# A helical minibinder against ribosomal protein uL24

The starting design is a 91-residue minibinder that lays two helices across strands and loops of its target, the large ribosomal subunit protein uL24. Nothing here has been assayed: all structures and effects on binding are model predictions.

Target sequence: MNKIIKGDRVVVIAGKDKGKQGQVVRVLGDKVVVEGVNVVKRHQKPNPMRGIEGGIITKEMPLDISNIAILNPETNKADRVGIKLIENEGKVKRVRFFKSNGSIIGA

Starting binder: QSVSDLINEAFDYLDEMADIADEYEELGADMTEIKRLYAEEFDILGEAQEAYEAIEAGDEDAEEEFRRLMRELERVSREAERLLEEVRAAQ

Predicted complex (target, then binder):
């Protein structure tokens, strides 16, 4: 079970974007894409024949998952993800929880 | 169609392929290695964009670097497609 998944709110804890927060858009192995983080700018040239006006396009690039931490909404601080087993209707289910306070992530 | 357009289309294609990988994972496929290769392709493509911008700024040495990066991207992309075909064949 992945500790960080799409939709998680995270904070950058190392590197050039340290302190930025955003929602995880995509998980790619050991890398993640986070909205508003690790943004590069590109020029798109005008192409009137294709209806392309041109301008600056932005793209969030993947960053190493070790550079981020889950954001605990109760403390508004970086936290760690734990995984524990709970029983639901006689079946064992893995859930993620915030290590600082035990709250279930996604509840 | 310009090189800038091709780079933008390659980024869009990678986004689409990453979405497809998520769908296969939801169905139970092991997409770990494929997703690692897609992350590598994003990195290579970002470097290729920088090299292309250097070419447009008049850096004559950047042409060889751009071509090297595009060959590397093609190689990684072929490996990712090969693995994806193996996953599809197992369906």
């Amino acid at each position: 079970m992945n500790k960080i998944i799409k939709g998680d709110r995270v904070v950058v804890i190392a590197g050039k974007d340290k302190g930025k927060q955003g929602q995880v858009v995509r998980v790619l192995g050991d890398k993640v894409v986070v909205e508003g983080v690790n943004v590069v700018k590109r020029h798109q040239k005008p192409n009137p024949m294709r209806g392309i006006e041109g301008g600056i396009i932005t793209k969030e690039m993947p960053l190493d998952i070790s550079n981020i931490a889950i954001l605990n909404p109760e403390t508004n601080k970086a936290d760690r993800v734990g995984i524990k087993l709970i029983e639901n209707e006689g079946k064992v289910k893995r859930v993620r929880f915030f290590k600082s306070n035990g709250s279930i992530i996604g509840a | 169609q310009s090189v800038s357009d091709l780079i933008n289309e390659a980024f869009d294609y990678l986004d689409e392929m990453a979405d497809i990988a998520d769908e296969y994972e939801e169905l139970g496929a092991d997409m770990t290695e494929i997703k690692r290769l897609y992350a590598e392709e994003f990195d290579i493509l970002g470097e290729a964009q920088e090299a292309y911008e250097a070419i447009e700024a008049g850096d004559e040495d950047a042409e060889e670097e751009f071509r090297r990066l595009m060959r590397e991207l093609e190689r990684v992309s072929r490996e990712a497609e090969r693995l994806l075909e193996e996953v599809r064949a197992a369906q």

On binder helix 1, Phe11 rests against target Arg42, Lys59 and Met61, while Glu9, Asp15 and Asp19 form salt bridges with target Arg50, Lys59 and Arg26, respectively. On helix 2, Phe42 covers target Leu28, Lys59 and Pro62. Each mutant is compared with the parent sequence, the best design so far, and its changes are discarded unless it becomes the new parent.

## The middle of helix 1

The change p.Asp15Trp replaces the binder aspartate that pairs with target Lys59. Following this change, the binder is predicted to bind more strongly, and it becomes the parent sequence. The pose shifts, and Trp15 lies against target Val40, Arg42, Lys59 and Met61 while hydrogen-bonding to the Glu60 backbone. Its broad ring probably buries enough surface to repay the lost salt bridge.

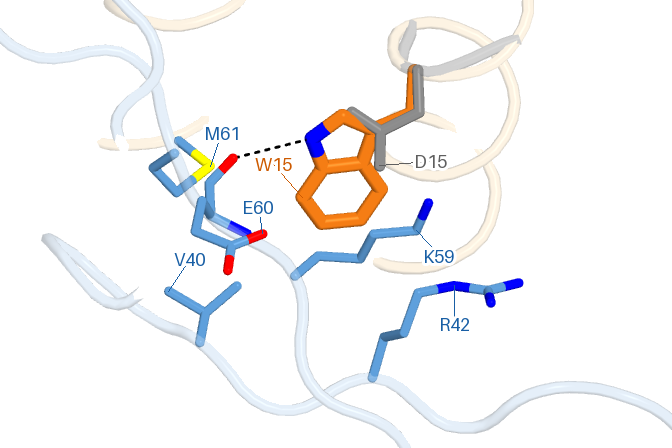
The change p.Asp15Trp near target Val40, Arg42, Lys59, Glu60 and Met61, with the old binder laid onto the new pose (old side chain gray, new orange, target residues blue). Dashes in these pictures mark polar contacts in a single prediction; the text goes by what most predictions agree on, which may be fewer bonds.

The binder is altered by p.Trp15Glu + p.Ala39Val, removing that ring and enlarging an alanine that touches target Leu28 and Lys31. Its predicted grip is thereby greatly loosened. No reliable pose emerges; losing the ring is a plausible cause, though the changes are not separated.

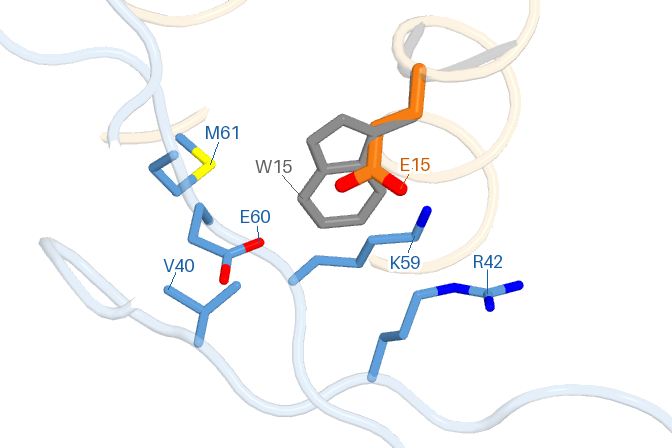
The change p.Trp15Glu, laid onto the parent's pose beside target Val40, Arg42, Lys59 and Met61.

In p.Trp15Glu + p.Glu50Lys, the same replacement accompanies a charge reversal at a binder position with no lasting target contact. Honestly, this mutant looks like a large step backward in the model. It cannot be placed with confidence either, which casts suspicion on the shared loss of Trp15.

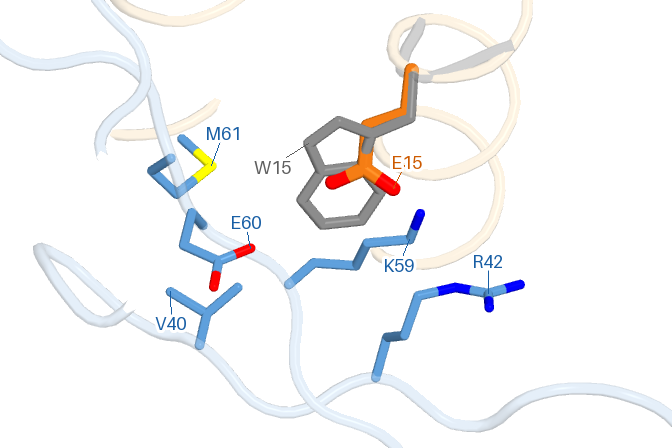
The change p.Trp15Glu, overlaid on the parent's pose with target Arg42, Lys59, Glu60 and Met61.

## Both helices, from target Arg42 to Arg26

The mutant p.Ser4Asp + p.Phe42Tyr + p.Gln49Asn + p.Tyr52Leu alters four binder residues, of which only Phe42 touches the target steadily in the parent, at Leu28, Met61 and Pro62. Following these changes, computed binding is stronger, and all four are kept. Asp4 forms a salt bridge with target Arg42, Asn49 hydrogen-bonds to it and Leu52 grazes it, while Tyr42 keeps the old ring's partners. The pose shifts again, moving binder Trp15 onto target Arg26 and Val33 and pairing binder Asp12 with target Lys59. Giving the target's Arg42 new polar partners may help, but this mutant cannot divide the credit.

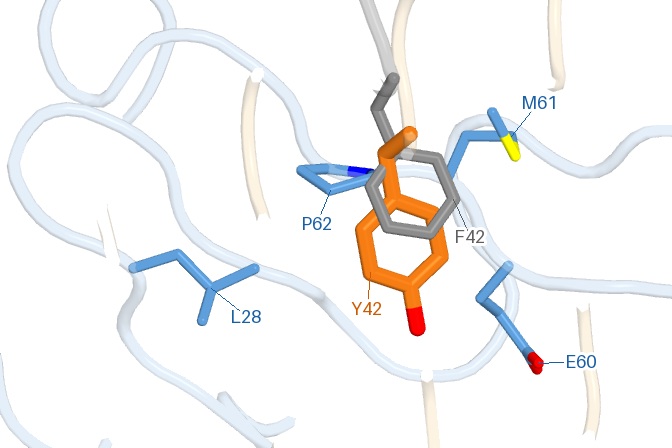
The change p.Phe42Tyr beside target Leu28, Glu60, Met61 and Pro62.

The binder is altered by p.Trp15Asn + p.Ala18Val + p.Lys35Ser + p.Tyr42Leu. The first two old residues touch target Arg26, and the other two touch target Leu28. The modelled grip is much loosened, and no dependable pose remains. Removing two aromatic rings together probably strips away too much packing.

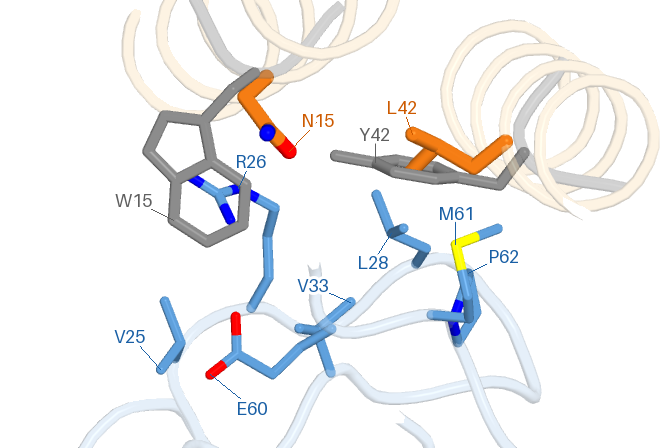
The changes p.Tyr42Leu and p.Trp15Asn among target Arg26, Leu28, Val33, Met61 and Pro62.

With p.Ala18Tyr + p.Asn49His, rings replace the alanine against target Arg26 and the asparagine bonded to target Arg42. Honestly, the prediction looks like a major step backward. The binder's placement is uncertain, so crowding at either site is only a guess.

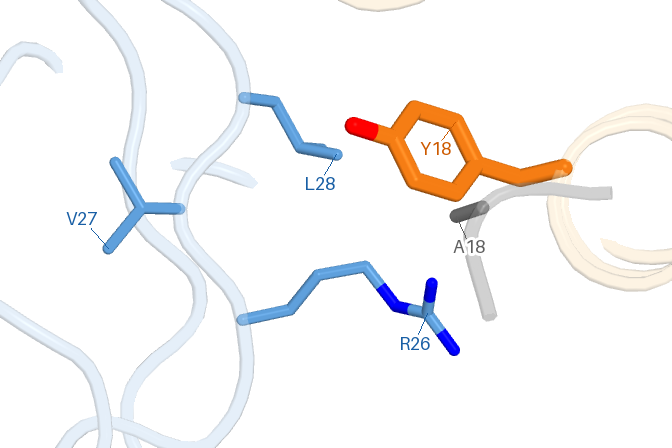
The change p.Ala18Tyr beside target Arg26, Val27 and Leu28.

The change p.Trp15Asp restores the starting residue where tryptophan now lies on target Arg26 and Val33. Following it, the binder is expected to bind more weakly. Asp15 forms salt bridges with target Arg26 and Lys59, but binder Asp22 and Asp12 lose theirs to those same residues. The new acid seems merely to displace its neighbours while giving up the ring's packing.

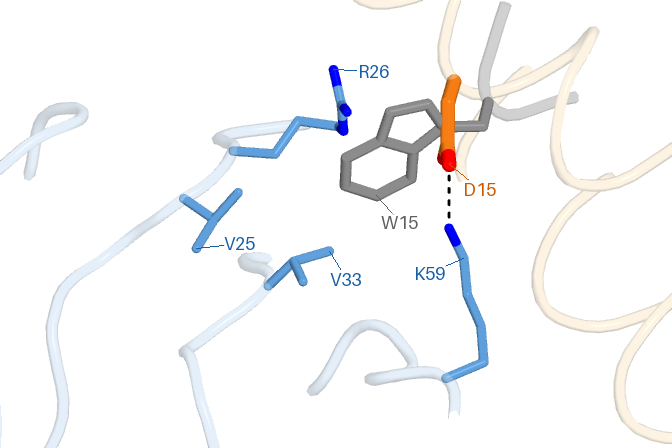
The change p.Trp15Asp with target Val25, Arg26, Val33 and Lys59.

The binder is altered by p.Gly46Leu, at a helix 2 glycine that just brushes target Met61. Its predicted grip is thereby sharply loosened, with no trustworthy pose. Although leucine generally suits helices better, the absence of a side chain here may be what lets this helix approach the target.

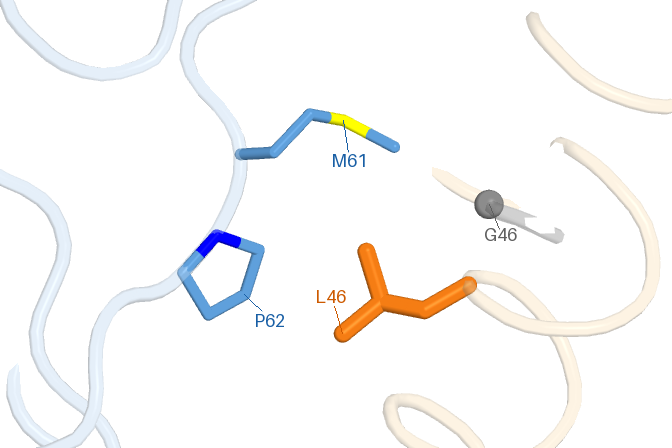
The change p.Gly46Leu beside target Met61 and Pro62.

Next comes p.Glu9Trp + p.Ala18Tyr + p.Lys35Phe + p.Asn49Asp. Binder Glu9 has no steady partner, while the others meet target Arg26, Leu28 and Arg42, respectively. This mutant looks like a long step backward in the model, which finds no convincing arrangement. Three new rings may be hard to accommodate, but no single change can be blamed.

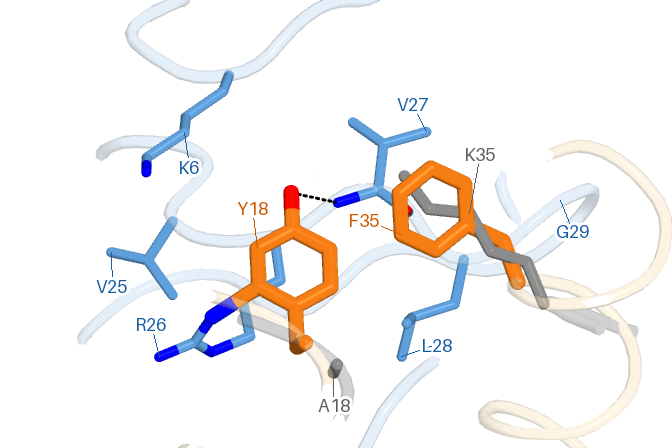
The changes p.Ala18Tyr and p.Lys35Phe near target Lys6 and the stretch from Val25 to Gly29.

In p.Ile7Tyr + p.Phe11Gln + p.Ala18Glu + p.Asp19Trp, the first two old residues lean on target Arg42, and the other two meet target Arg26, Asp19 through a salt bridge. Following these changes, predicted binding is far weaker. The pose is unresolved, perhaps because nonpolar packing and charge pairing along helix 1 are disturbed together.

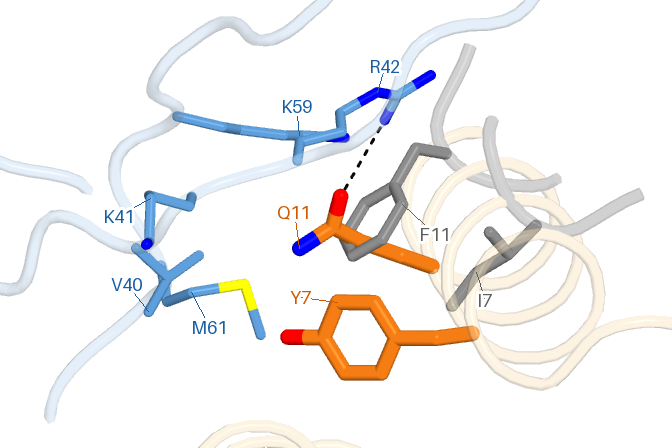
The changes p.Phe11Gln and p.Ile7Tyr near target Val40, Arg42, Lys59 and Met61.

## The partners of target Arg42 and the helix 2 ring

The binder is altered by p.Asp4Ala, which removes a salt bridge to target Arg42. Its computed grip is thereby greatly loosened, and it no longer settles into a clear pose. Because this change stands alone, it suggests that the carboxylate anchors the start of helix 1.

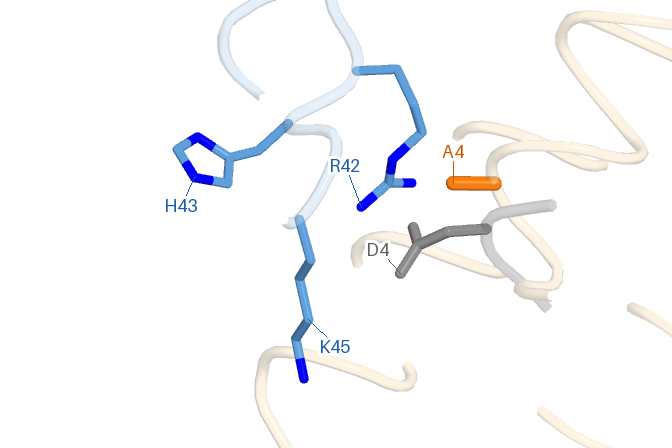
The change p.Asp4Ala beside target Arg42, His43 and Lys45.

The mutant p.Asp4Asn + p.Ala18Leu + p.Asp19Ala + p.Lys35Arg replaces the acids paired with target Arg42 and Arg26, plus the alanine on target Arg26 and the lysine on target Leu28. Honestly, it looks like a large predicted setback. Asn4 hydrogen-bonds to target Arg42, Leu18 touches Arg26 and Leu28, and Arg35 bonds to the Val27 backbone. However, target Arg26 loses its salt bridges to both binder Asp19 and Asp22. The new contacts apparently cannot make up for the lost charge pairs.

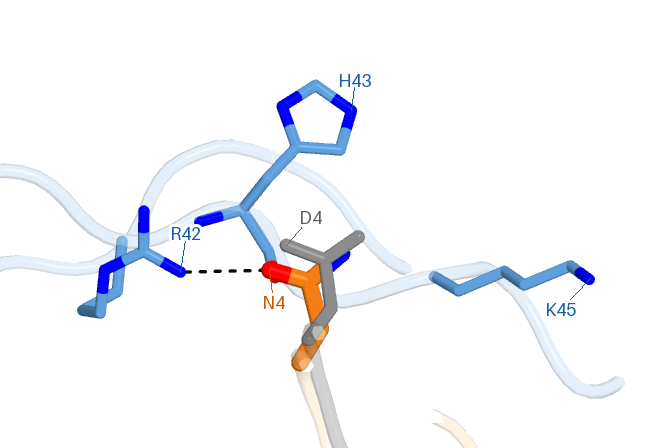
The change p.Asp4Asn beside target Arg42, His43 and Lys45.

The change p.Asn49Glu puts a longer, acidic side chain in place of the amide bonded to target Arg42. Following it, modelled binding is much weaker, and no firm pose is found. An acid near arginine sounds attractive, but this site may need asparagine's particular reach and neutral amide.

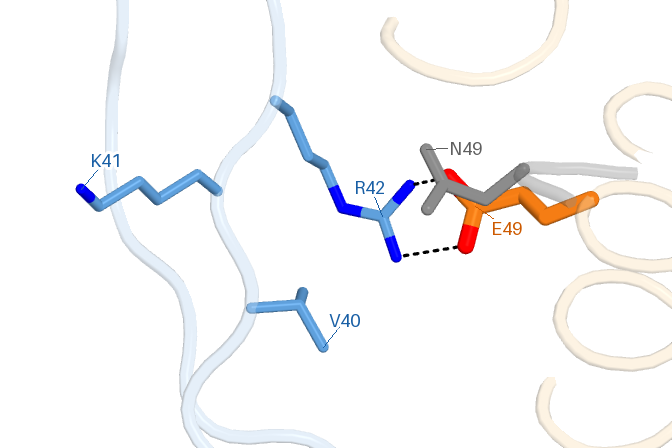
The change p.Asn49Glu with target Val40, Lys41 and Arg42.

The binder is altered by p.Tyr42Phe, taking only the hydroxyl from the ring on target Leu28, Met61 and Pro62. Its predicted grip is thereby much loosened. Phenylalanine touches the same three residues, so the contacts do not explain why the hydroxyl matters.

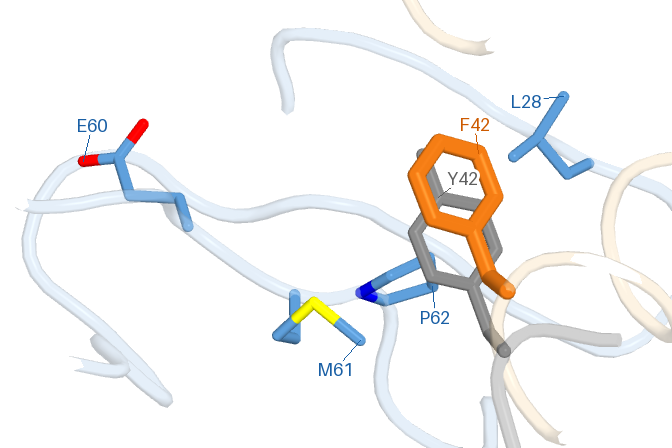
The change p.Tyr42Phe with target Leu28, Glu60, Met61 and Pro62.

The mutant p.Asp4Ala + p.Asp22Glu + p.Tyr42Ala + p.Asn49His alters two partners of target Arg42, an acid paired with target Arg26, and the ring on target Leu28, Met61 and Pro62. It looks like a big step backward in the model, with no credible placement. Losing Asp4 is already costly alone, so little can be inferred about the other changes.

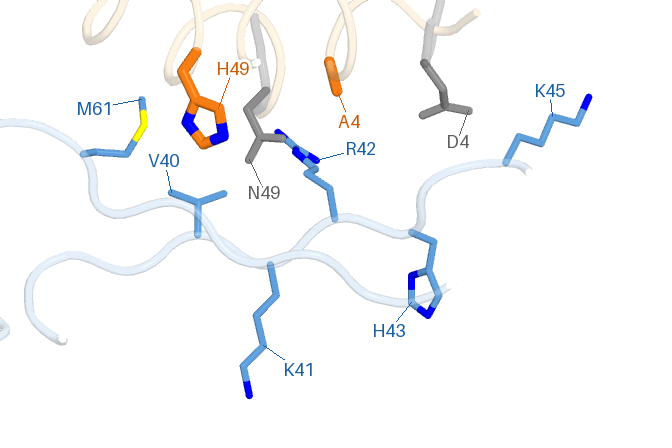
The changes p.Asn49His and p.Asp4Ala near target Val40, Arg42, His43 and Lys45.

## Around target Ile57 and Lys59

In p.Asn8Leu + p.Ala39Val, the old asparagine hydrogen-bonds to target Arg42 and the His43 backbone, while the alanine only skims target Leu28 and Lys31. Following these changes, the binder is predicted to bind more strongly, and it becomes the parent sequence. Leu8 nestles among target Arg42, Gln44, Ile57 and Lys59, and Val39 sits against Leu28 and Lys31, although binder Asp43 loses its salt bridge to that lysine. Fuller nonpolar packing is the likely gain, with neither change isolated. The earlier mutant containing Val39 probably suffered from losing Trp15.

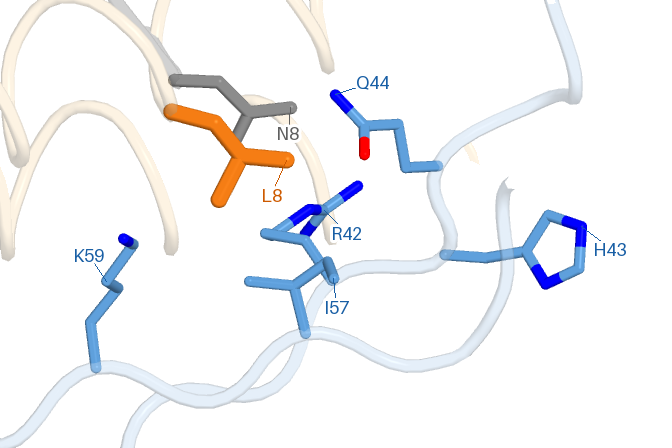
The change p.Asn8Leu among target Arg42, His43, Gln44, Ile57 and Lys59.

The binder is altered by p.Asp12Tyr + p.Asp22Gln, replacing the acids paired with target Lys59 and Arg26. Its modelled grip is thereby greatly loosened. Tyr12 lies against target Lys59 and Gln22 against target Lys6, while binder Leu8 and Trp15 lose touch with target Lys59 and Val25, respectively. Neutral contacts again seem a poor trade for salt bridges at these basic residues.

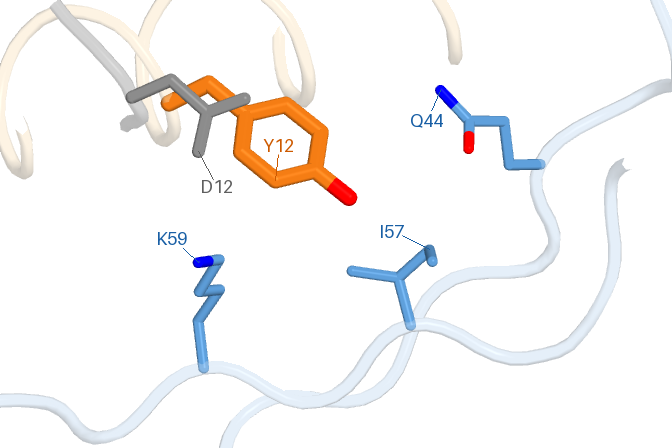
The change p.Asp12Tyr near target Gln44, Ile57 and Lys59.

The change p.Asn49Phe replaces an amide that now touches target Val40 as well as bonding to Arg42. Honestly, this mutant looks like a large step backward in predicted binding. Phe49 contacts target Arg42 and Ile57, while binder Leu8 loses its hold on target Arg42, Gln44 and Lys59. The ring gives up a hydrogen bond and appears to disturb the site that Leu8 fills.

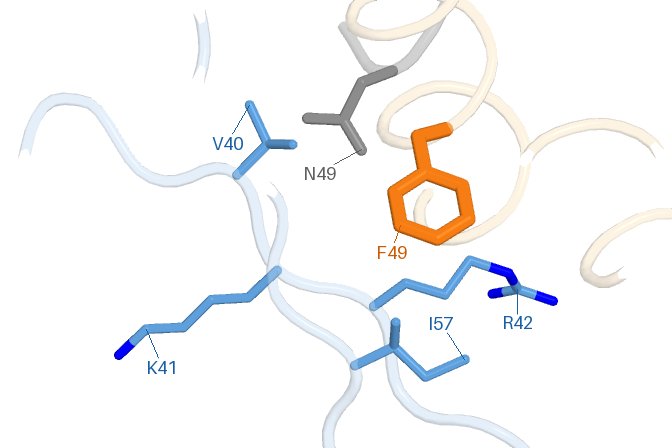
The change p.Asn49Phe with target Val40, Lys41, Arg42 and Ile57.

## The whole interface

The best design carries p.Ser4Asp + p.Asn8Leu + p.Asp15Trp + p.Ala39Val + p.Phe42Tyr + p.Gln49Asn + p.Tyr52Leu. It is predicted to bind far better than the starting design, and its interface is modelled with confidence.

Final binder: QSVDDLILEAFDYLWEMADIADEYEELGADMTEIKRLYVEEYDILGEANEALEAIEAGDEDAEEEFRRLMRELERVSREAERLLEEVRAAQ

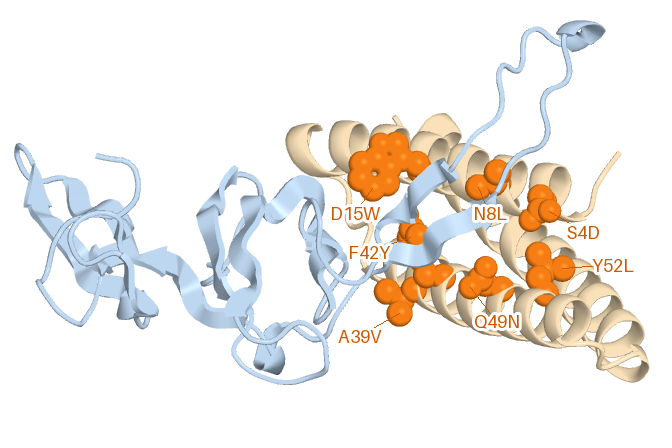
The whole final complex, with the target pale blue, the binder pale orange and side chains that differ from the start as orange spheres.

The predictions favor a binder that packs against this target's nonpolar side chains, and the carbon stems of its arginines and lysines, while offering acids to their charged tips. On helix 1, that means leucine at 8 against target Ile57, the retained phenylalanine at 11 against Lys59 and Met61, and tryptophan at 15 across Val25, Arg26 and Val33. On helix 2, it means tyrosine at 42 over target Leu28, Met61 and Pro62, with valine at 39 alongside.

For polar contacts, the predictions favor binder Asp4 and Asn49 at target Arg42, each supported by single changes. They also favor keeping binder Asp12 at target Lys59, and binder Asp19 and Asp22 at target Arg26, though that evidence comes only from combined changes.

The changes to avoid, on these predictions, are neutralizing those acids, trading Trp15 for a smaller polar residue, removing the Tyr42 hydroxyl, putting a bulky side chain at Gly46, and making position 49 acidic or aromatic. Every mutant that enlarges binder Ala18 also fares badly in the model, but always alongside other changes, so keeping it small is only a precaution.